The surface that the binder covered on its target, a GntR family transcriptional regulator from Ruminococcus, was a hydrophobic patch formed by helices and loops near the N-terminus. Polar side chains lined its rim, and a charged stretch near the C-terminus lay alongside. The binder was a 63-residue minibinder that met this surface with two helices.

Target sequence: MFQIDAMSREPVYEQIIHQMEQFILTDVLQPEAQIPSVRSVSMTNSINPRTILKAYTELDARGLIQSVPGKGYYVCADAQQKLLEKGREKMKDLTEMLTALAMAGVTKEEITACVEQAFTEAKELQKGGSQA

Starting binder sequence: SVEEQIAADRRHGMRVLRRMQRRLAARAKTPEGREEAAQLSSFIGEIVEHALEERAEEYRRRQ

Structure prediction before any mutation:
Amino acid sequence: MFQIDAMSREPVYEQIIHQMEQFILTDVLQPEAQIPSVRSVSMTNSINPRTILKAYTELDARGLIQSVPGKGYYVCADAQQKLLEKGREKMKDLTEMLTALAMAGVTKEEITACVEQAFTEAKELQKGGSQA
Amino acid sequence: SVEEQIAADRRHGMRVLRRMQRRLAARAKTPEGREEAAQLSSFIGEIVEHALEERAEEYRRRQ
């Protein structure tokens, strides 16, 4: 089991980005859904508004949400598609990582168990609780 | 029915939310990390509740 130092965490704004991406992928945040304003969210939690704005700005730059003047932020119509396409581009990186693990002596059976766990987790996060 | 769709969406949203909140809490090993996890947990809770409430209103408006 690989151990990671819990004190070495990503900056908060990056964590916000990852959480929002998960909500889009799991259809919790649907296309065209309104996202609470930076001010509104900042007033109800202790996260610095500049940190939230940084996360929203990056999500906007990635084409996942968009600012509508006078209305706030909304999930882009194609946000889920963009995330799925980006995920598939990572398949090359996965192959390289798996190759390195195999060369280091990790067995195919160990890797397969990891894959099975990942799909079980994904299935539990999908709408309806089953894989389409 | 609209009511069944609203309930299904809420169950799904809350299932995702609770799992993500558990993951945040599980990563917290220090007092500072626990405070950060609590802040993030509150943030994502507000995001999910807002999304569910807005979607429920949209379903009812279209009925």
């Amino acid at each position: 089991m690989f151990q990671i130092d819990a004190m070495s965490r990503e900056p908060v704004y990056e964590q916000i980005i990852h959480q929002m991406e998960q909500f889009i992928l799991t259809d919790v945040l649907q296309p065209e859904a309104q996202i609470p304003s930076v001010r509104s969210v900042s007033m109800t939690n202790s996260i610095n508004p500049r940190t939230i704005l940084k996360a929203y700005t990056e999500l906007d730059a990635r084409g996942l949400i968009q600012s509508v003047p006078g209305k706030g932020y909304y999930v882009c119509a194609d946000a889920q598609q963009k995330l799925l396409e980006k995920g598939r581009e990572k398949m090359k990186d996965l192959t390289e990582m798996l190759t390195a693990l195999a060369m280091a002596g990790v067995t195919k059976e160990e890797i397969t168990a990891c894959v099975e766990q990942a799909f079980t987790e994904a299935k539990e996060l999908q709408k309806g609780g089953s894989q389409a | 029915s609209v009511e069944e769709q609203i309930a299904a969406d809420r169950r799904h949203g809350m299932r995702v939310l609770r799992r993500m909140q558990r993951r945040l809490a599980a990563r917290a090993k220090t007092p500072e990390g626990r405070e950060e996890a609590a802040q993030l947990s509150s943030f994502i809770g507000e995001i999910v509740e807002h999304a569910l409430e807005e979607r429920a209103e949209e379903y009812r408006r279209r009925q």

All structures and binding outcomes described here came from computation, not measurement.

In the starting design, the binder's second helix laid Phe43, Ile44, Ile47 and Val48 across the patch around the target's Met20 and Phe23. Its first helix added Val16 and its own Met20, while Asp9, Arg19 and Arg23 formed salt bridges with the charged stretch. Each trial made one or more substitutions in the template, meaning the best binder design up to that point.

The first trial, H50F in the second helix, outperformed the starting design in silico. Histidine had hydrogen-bonded to the backbone of the target's Gln34 and rested against Gln34 and Pro36. Phenylalanine gave up the bond but kept both packing partners and added Ile35, which suggested that nonpolar coverage of this loop was worth more than the polar link. This design became the template.

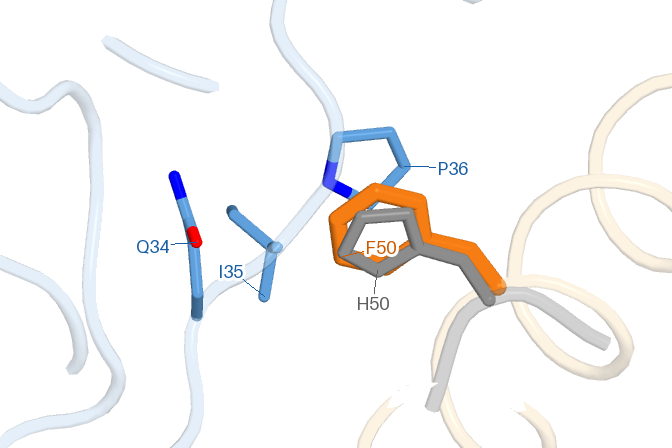
H50F beside the target's Gln34, Ile35 and Pro36, with the old side chain in gray, the new one in orange and target residues in blue. Dashes in these pictures mark polar contacts in a single prediction; the text counts only contacts that most of the models share.

In trial 2, E46Q was predicted to be severely damaging. The binder's Glu46, on the second helix, had lain against the target's Thr44 and hydrogen-bonded to it. The variant could not be placed reliably on the target, so there were no new contacts to compare. Glutamine keeps the size of glutamate and can still form hydrogen bonds, and the old contacts did not explain so large a loss. The template was kept.

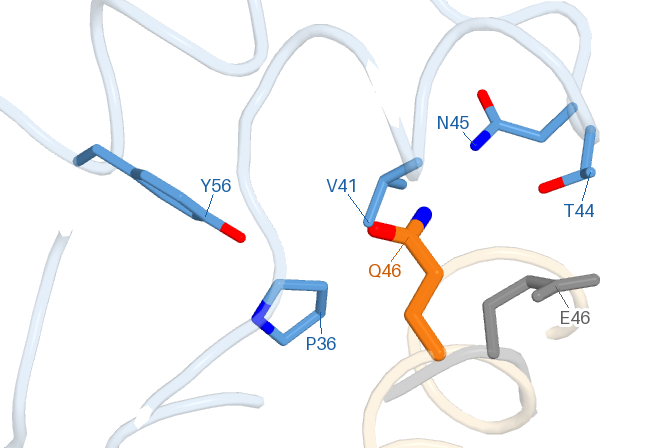
E46Q, overlaid on the template's pose, near the target's Val41, Thr44 and Asn45.

Trial 3 combined R23K, I47M and E54N, a set predicted to be tolerated without gain. On the first helix, Lys23 preserved the salt bridge to the target's Glu121. On the second, Met47 kept isoleucine's contacts with the target's Met20, Phe23, Leu29 and Pro36 and also reached Ile35, while position 54 still only grazed the target's Gln34. Hydrogen bonds to the target's Asn45 appeared, but the binder's Phe43 lost contact with the target's Ile47 and Ile52. Gains and losses may have cancelled, and the set was not adopted.

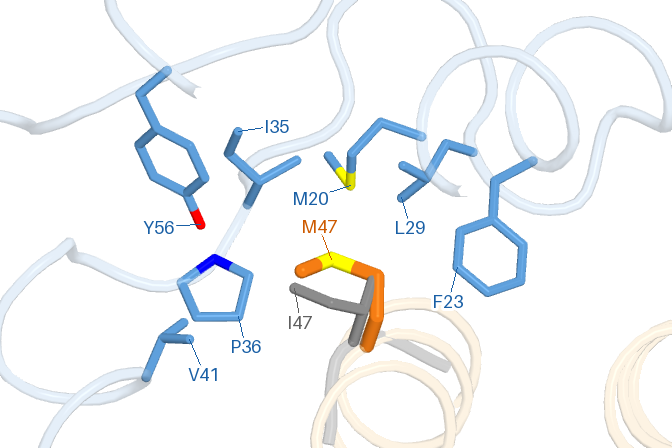
I47M among the target's Met20, Phe23, Leu29, Ile35 and Pro36.

With R23M, E46D and R55Y, trial 4 underperformed the template by a wide margin in silico. The replaced residues had supplied a salt bridge to the target's Glu121 and hydrogen bonds to its Thr44 and Gln30, respectively. No dependable binding pose emerged for the variant, which was discarded. The lost charge, the shorter acid or the bulky ring could each have contributed, but their effects could not be separated.

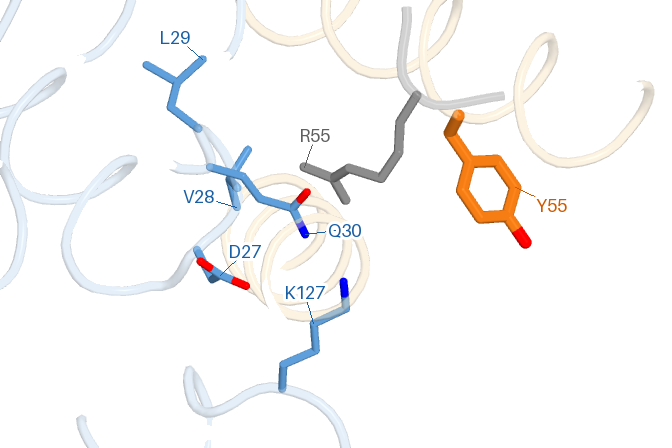
R55Y, overlaid on the template's pose, near the target's Asp27, Val28, Gln30 and Lys127.

R19Y, in trial 5, was predicted to be neutral. Arginine on the binder's first helix had paired with the target's Glu121 and leaned on Leu125. Tyrosine touched both and replaced the salt bridge with a hydrogen bond to Glu121. A positive charge therefore seemed dispensable here when another large side chain engaged the same partners. The template retained Arg19.

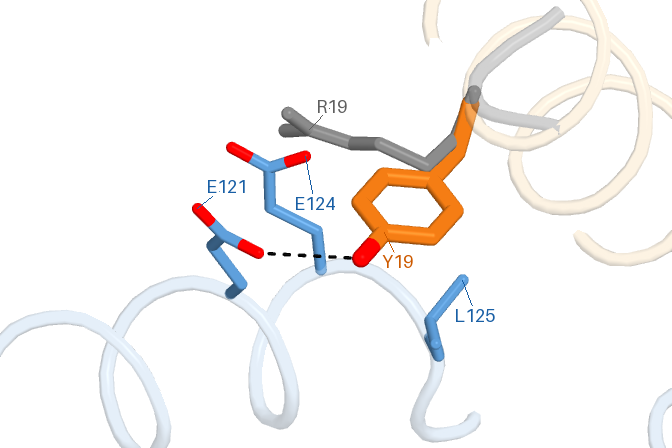
R19Y with the target's Glu121, Glu124 and Leu125.

Trial 6 brought together R27K, E46Q and E54N, and the combination was predicted to be advantageous. Where the binder's Glu46 had hydrogen-bonded to the target's Thr44, Gln46 bonded to Ser40 and Asn45 and lay against Val41 and Thr44. The binder's Ser42 also gained a bond to Asn45, and its Phe43 exchanged the target's Ile47 and Ile52 for Gln19. The other substitutions were peripheral: Lys27, on the first helix, lost arginine's faint contacts with the target's Ser8, Glu10 and Gln15, and Asn54 merely brushed the target's Gln34, as glutamate had.

The richer polar network was a plausible source of the gain, yet E46Q alone had been severely damaging in the same template. Its effect evidently depended on one or both companions, in a way the contacts did not reveal. All three substitutions were carried forward in the new template.

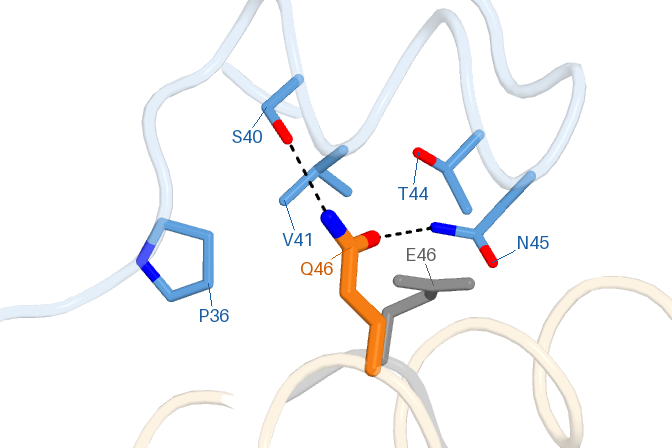
E46Q with the target's Ser40, Val41, Thr44 and Asn45.

In trial 7, R18H, I44L and I47M together performed on a par with the template in silico. The binder's position 18, on the first helix, had no lasting contact before or after. Leu44 met the target's Gln19 and Phe23 just as isoleucine had, and Met47 again added the target's Ile35. The patch appeared to accept different hydrophobic shapes without rewarding them, and the template stood.

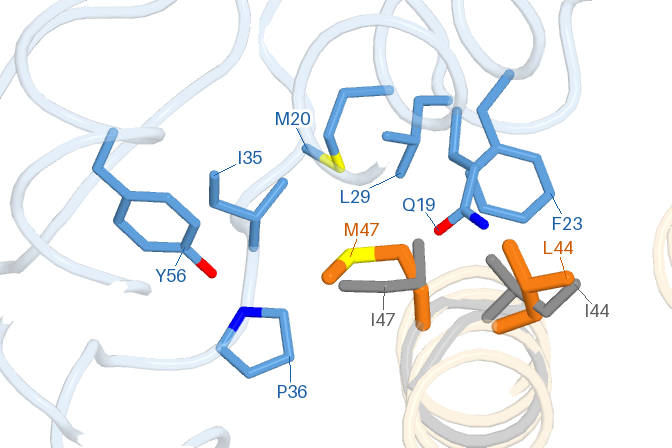
I47M and I44L against the target's Gln19, Met20, Phe23, Ile35 and Pro36.

Q39I was predicted to be tolerated in trial 8. The binder's Gln39, on the second helix, had hydrogen-bonded to the backbone of the target's Ser46 and touched the target's Ile47. Isoleucine kept only the packing, implying that the bond was worth little or was offset by the more hydrophobic side chain. Gln39 stayed.

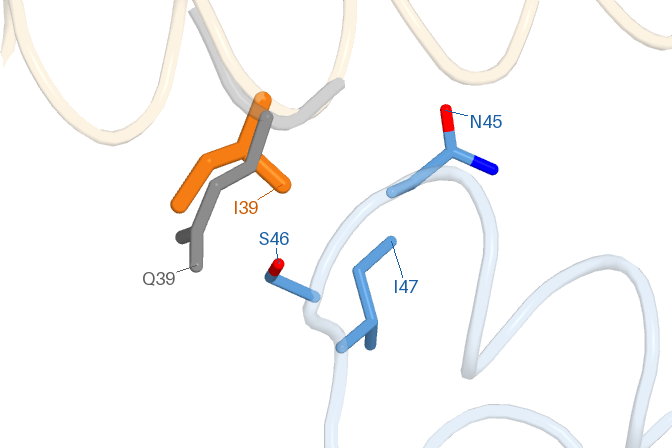
Q39I beside the target's Asn45, Ser46 and Ile47.

Trial 9 tested I44L alone, and it made no appreciable difference in silico. Both isomers sat against the target's Gln19 and Phe23, so the position of the side-chain branch seemed unimportant. The substitution was not retained.

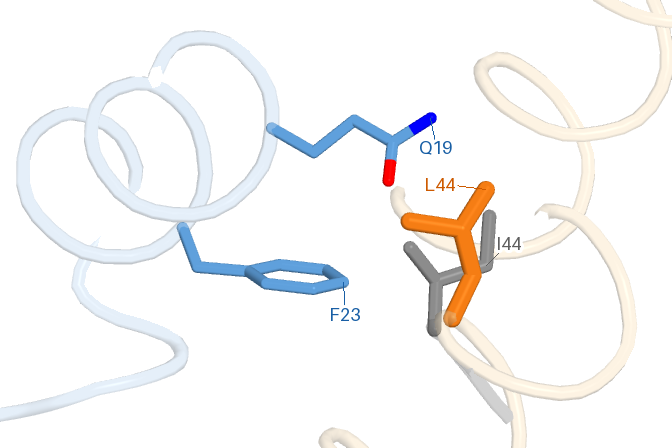
I44L with the target's Gln19 and Phe23.

For I44V, in trial 10, the prediction was also neutral. Although a carbon smaller, valine still reached the target's Gln19 and Phe23, and the binder's Ala51 picked up a contact with the target's Val28. The full bulk of isoleucine appeared unnecessary, though it remained in the template.

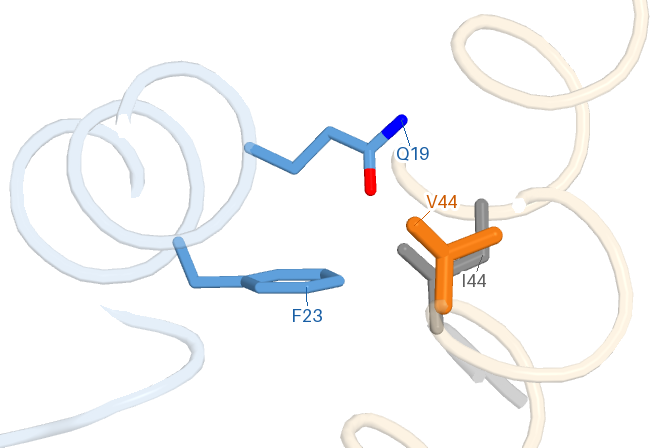
I44V with the target's Gln19 and Phe23.

Trial 11 made A38R, I44L and I47M, which roughly matched the template in silico. Neither alanine nor arginine at position 38 of the second helix engaged the target steadily, so the added charge had no evident partner. Leu44 and Met47 kept the existing hydrophobic contacts, with methionine again extending to the target's Ile35. None was carried forward.

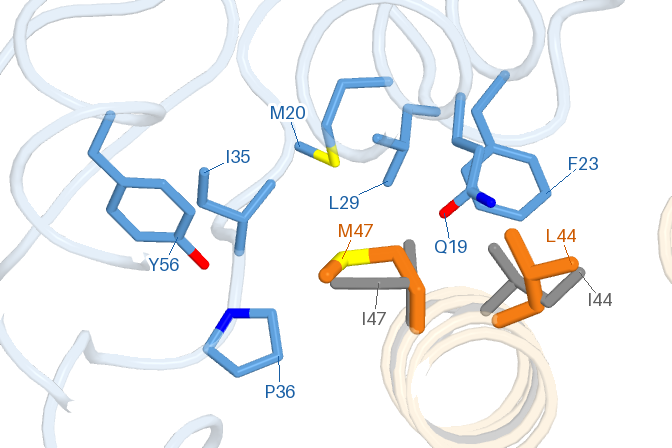
I47M and I44L near the target's Gln19, Phe23, Leu29 and Ile35.

In trial 12, R55Q was predicted to be tolerated. Late in the second helix, Arg55 had hydrogen-bonded to the target's Gln30 and to the backbone of Asp27 and Val28, but it also lay near the positive charge of the target's Lys127. Glutamine only rested on Gln30. Relief from repulsion may have balanced the lost bonds, or such bonds at the rim may have contributed little. The template kept arginine.

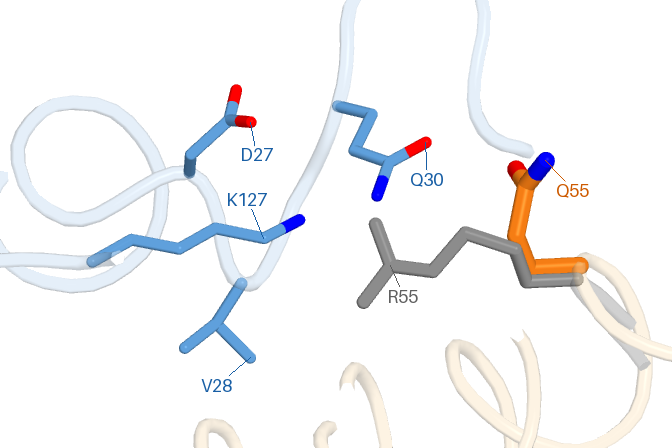
R55Q with the target's Asp27, Val28, Gln30 and Lys127.

Q5R, I44A and I47M, in trial 13, left the predicted performance essentially unchanged. Position 5 on the first helix made no steady contact in either form. Ala44 kept the target's Phe23 but lost Gln19, which instead hydrogen-bonded to the backbone of the binder's Leu40. Met47 covered the target's Met20, Phe23 and Pro36 but not Leu29. Even a very small residue could thus serve at position 44 in this combination, although the template was not replaced.

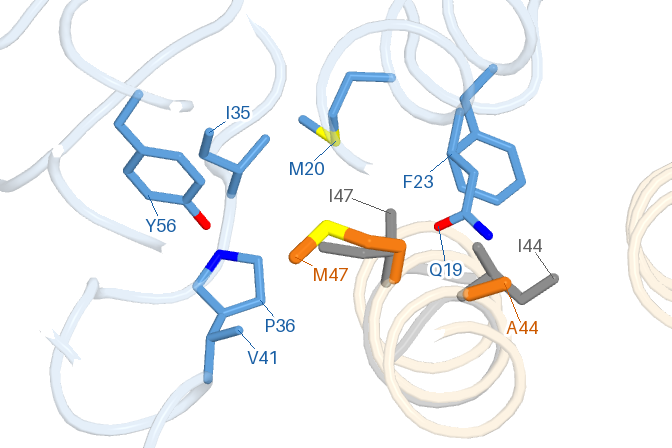
I47M and I44A facing the target's Gln19, Met20, Phe23 and Pro36.

Trial 14 introduced R19N, Q46H and A51L, together predicted to be highly damaging. In the template, Arg19 had formed salt bridges with the target's Glu121 and Glu124, Gln46 had bonded to the target's Ser40 and Asn45, and Ala51 had lightly touched the target's Val28 and Leu29. The variant had no trustworthy pose and was dropped. Asparagine may have been too short, histidine may have upset the polar network, or leucine may have crowded the loop, but none was tested alone.

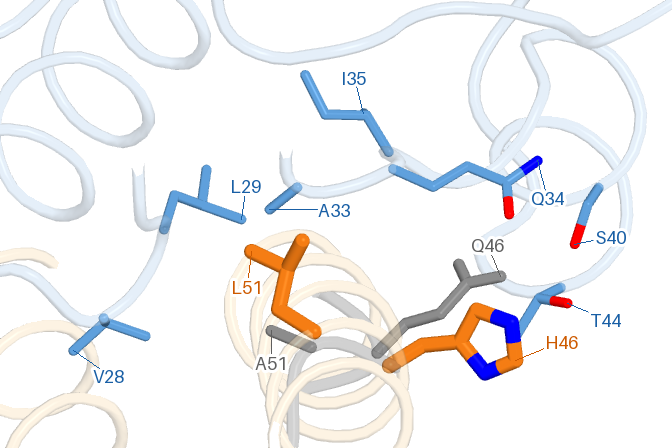
Q46H and A51L, overlaid on the template's pose, near the target's Val28, Leu29, Ser40 and Thr44.

The single substitution L24R, in trial 15, greatly underperformed in silico. Leu24 on the first helix had only skimmed the target's Gln15 and Gln19, whereas arginine formed a hydrogen bond to Gln15. These contacts did not account for the loss. One possibility was that a long, charged side chain was costly to accommodate at the edge of the interface. Leucine was retained.

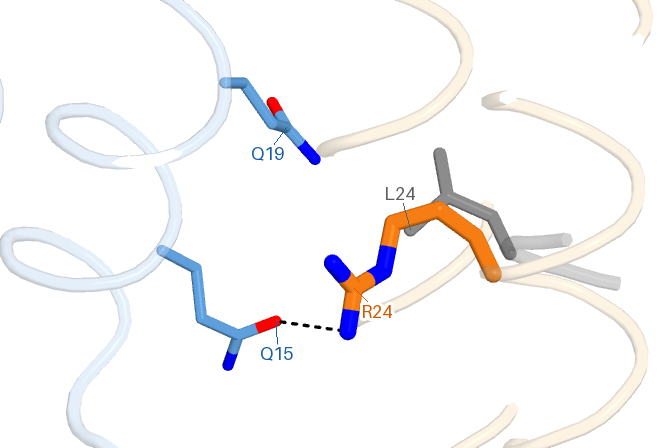
L24R beside the target's Gln15 and Gln19.

Trial 16, R15K, came out level with the template in silico. Arginine on the first helix had hydrogen-bonded to the backbone of the target's Gln126, and lysine bonded to that of Glu124 instead. Either flexible donor seemed able to find a carbonyl along this stretch, and Arg15 stayed.

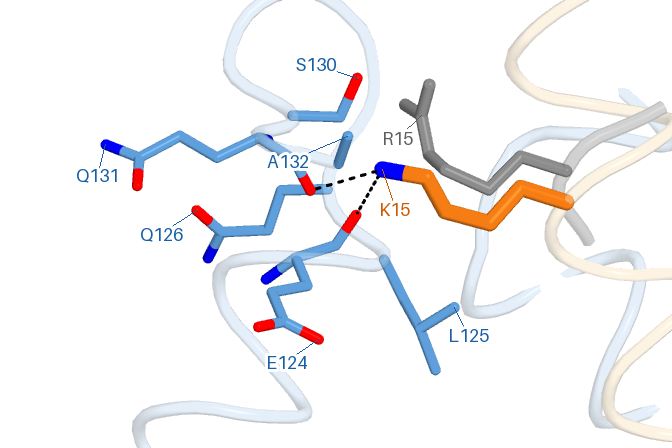
R15K near the target's Glu124, Leu125 and Gln126.

L40N was predicted to be tolerated in trial 17. The binder's Leu40, on the second helix, had nestled against the target's Gln15 and Ile16. Asparagine traded that packing for a hydrogen bond to Gln15, apparently an even exchange on this partly polar surface. It was not adopted.

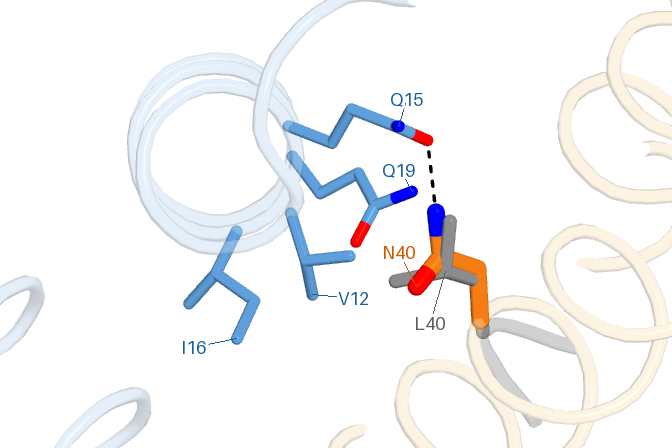
L40N with the target's Val12, Gln15, Ile16 and Gln19.

In trial 18, L24A had little net effect in silico. Alanine kept a glancing contact with the target's Gln19 and lost the one with Gln15. Elsewhere, the binder's Leu40 and Ala51 gained contacts with the target's Gln19 and Val28, respectively, while the binder's Val16 lost the target's Phe23. Since leucine could be trimmed, the penalty for L24R probably arose from introducing arginine. The template was unchanged.

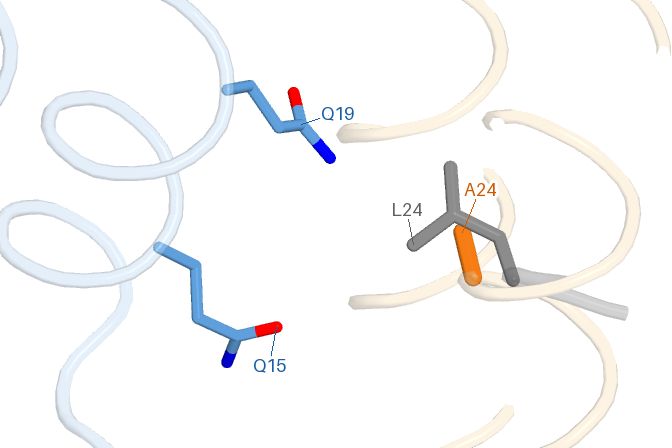
L24A beside the target's Gln15 and Gln19.

The best design overall was that of trial 6, carrying R27K, E46Q, H50F and E54N. It far outperformed the starting design in silico, and its interface was predicted with confidence.

Final binder sequence: SVEEQIAADRRHGMRVLRRMQRRLAAKAKTPEGREEAAQLSSFIGQIVEFALENRAEEYRRRQ

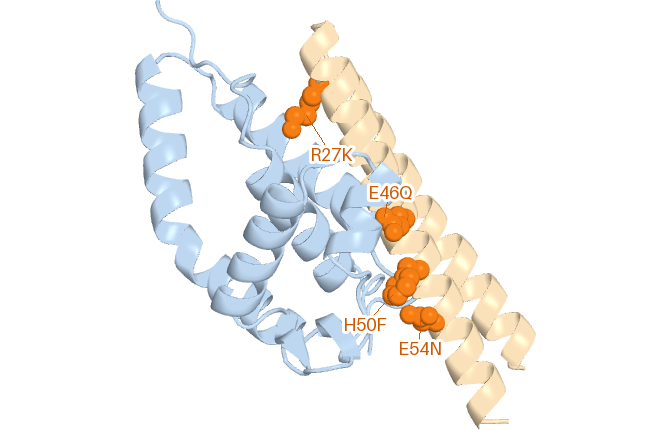
The final complex, with the target in pale blue, the binder in pale orange and side chains that differ from the start as orange spheres.

Taken together, the predictions favored a hydrophobic binder face over the target's Ile16, Met20, Phe23 and Pro36. The binder's Val16, Met20, Phe43 and Val48 formed part of that face but were never varied. Position 47 accepted isoleucine or, in combinations, methionine, and position 44 accepted aliphatic residues of several sizes. At position 50, phenylalanine was preferred to histidine against the target's loop from Gln34 to Pro36. Facing the target's Ser40 and Asn45, the favored residue was Gln46, but only when accompanied by Lys27 and Asn54, so these three are best kept together.

Around the rim, the predictions allowed long hydrogen-bond donors at binder positions 15 and 19 and tolerated changes of polarity or charge at 39, 40 and 55. Position 24 suited a nonpolar residue, either leucine or alanine. The changes to avoid were arginine at 24, E46Q on its own, and the combinations containing Asp46 or His46. Every variant that lacked a reliable pose had a substitution at position 46, which made it the place for the most caution.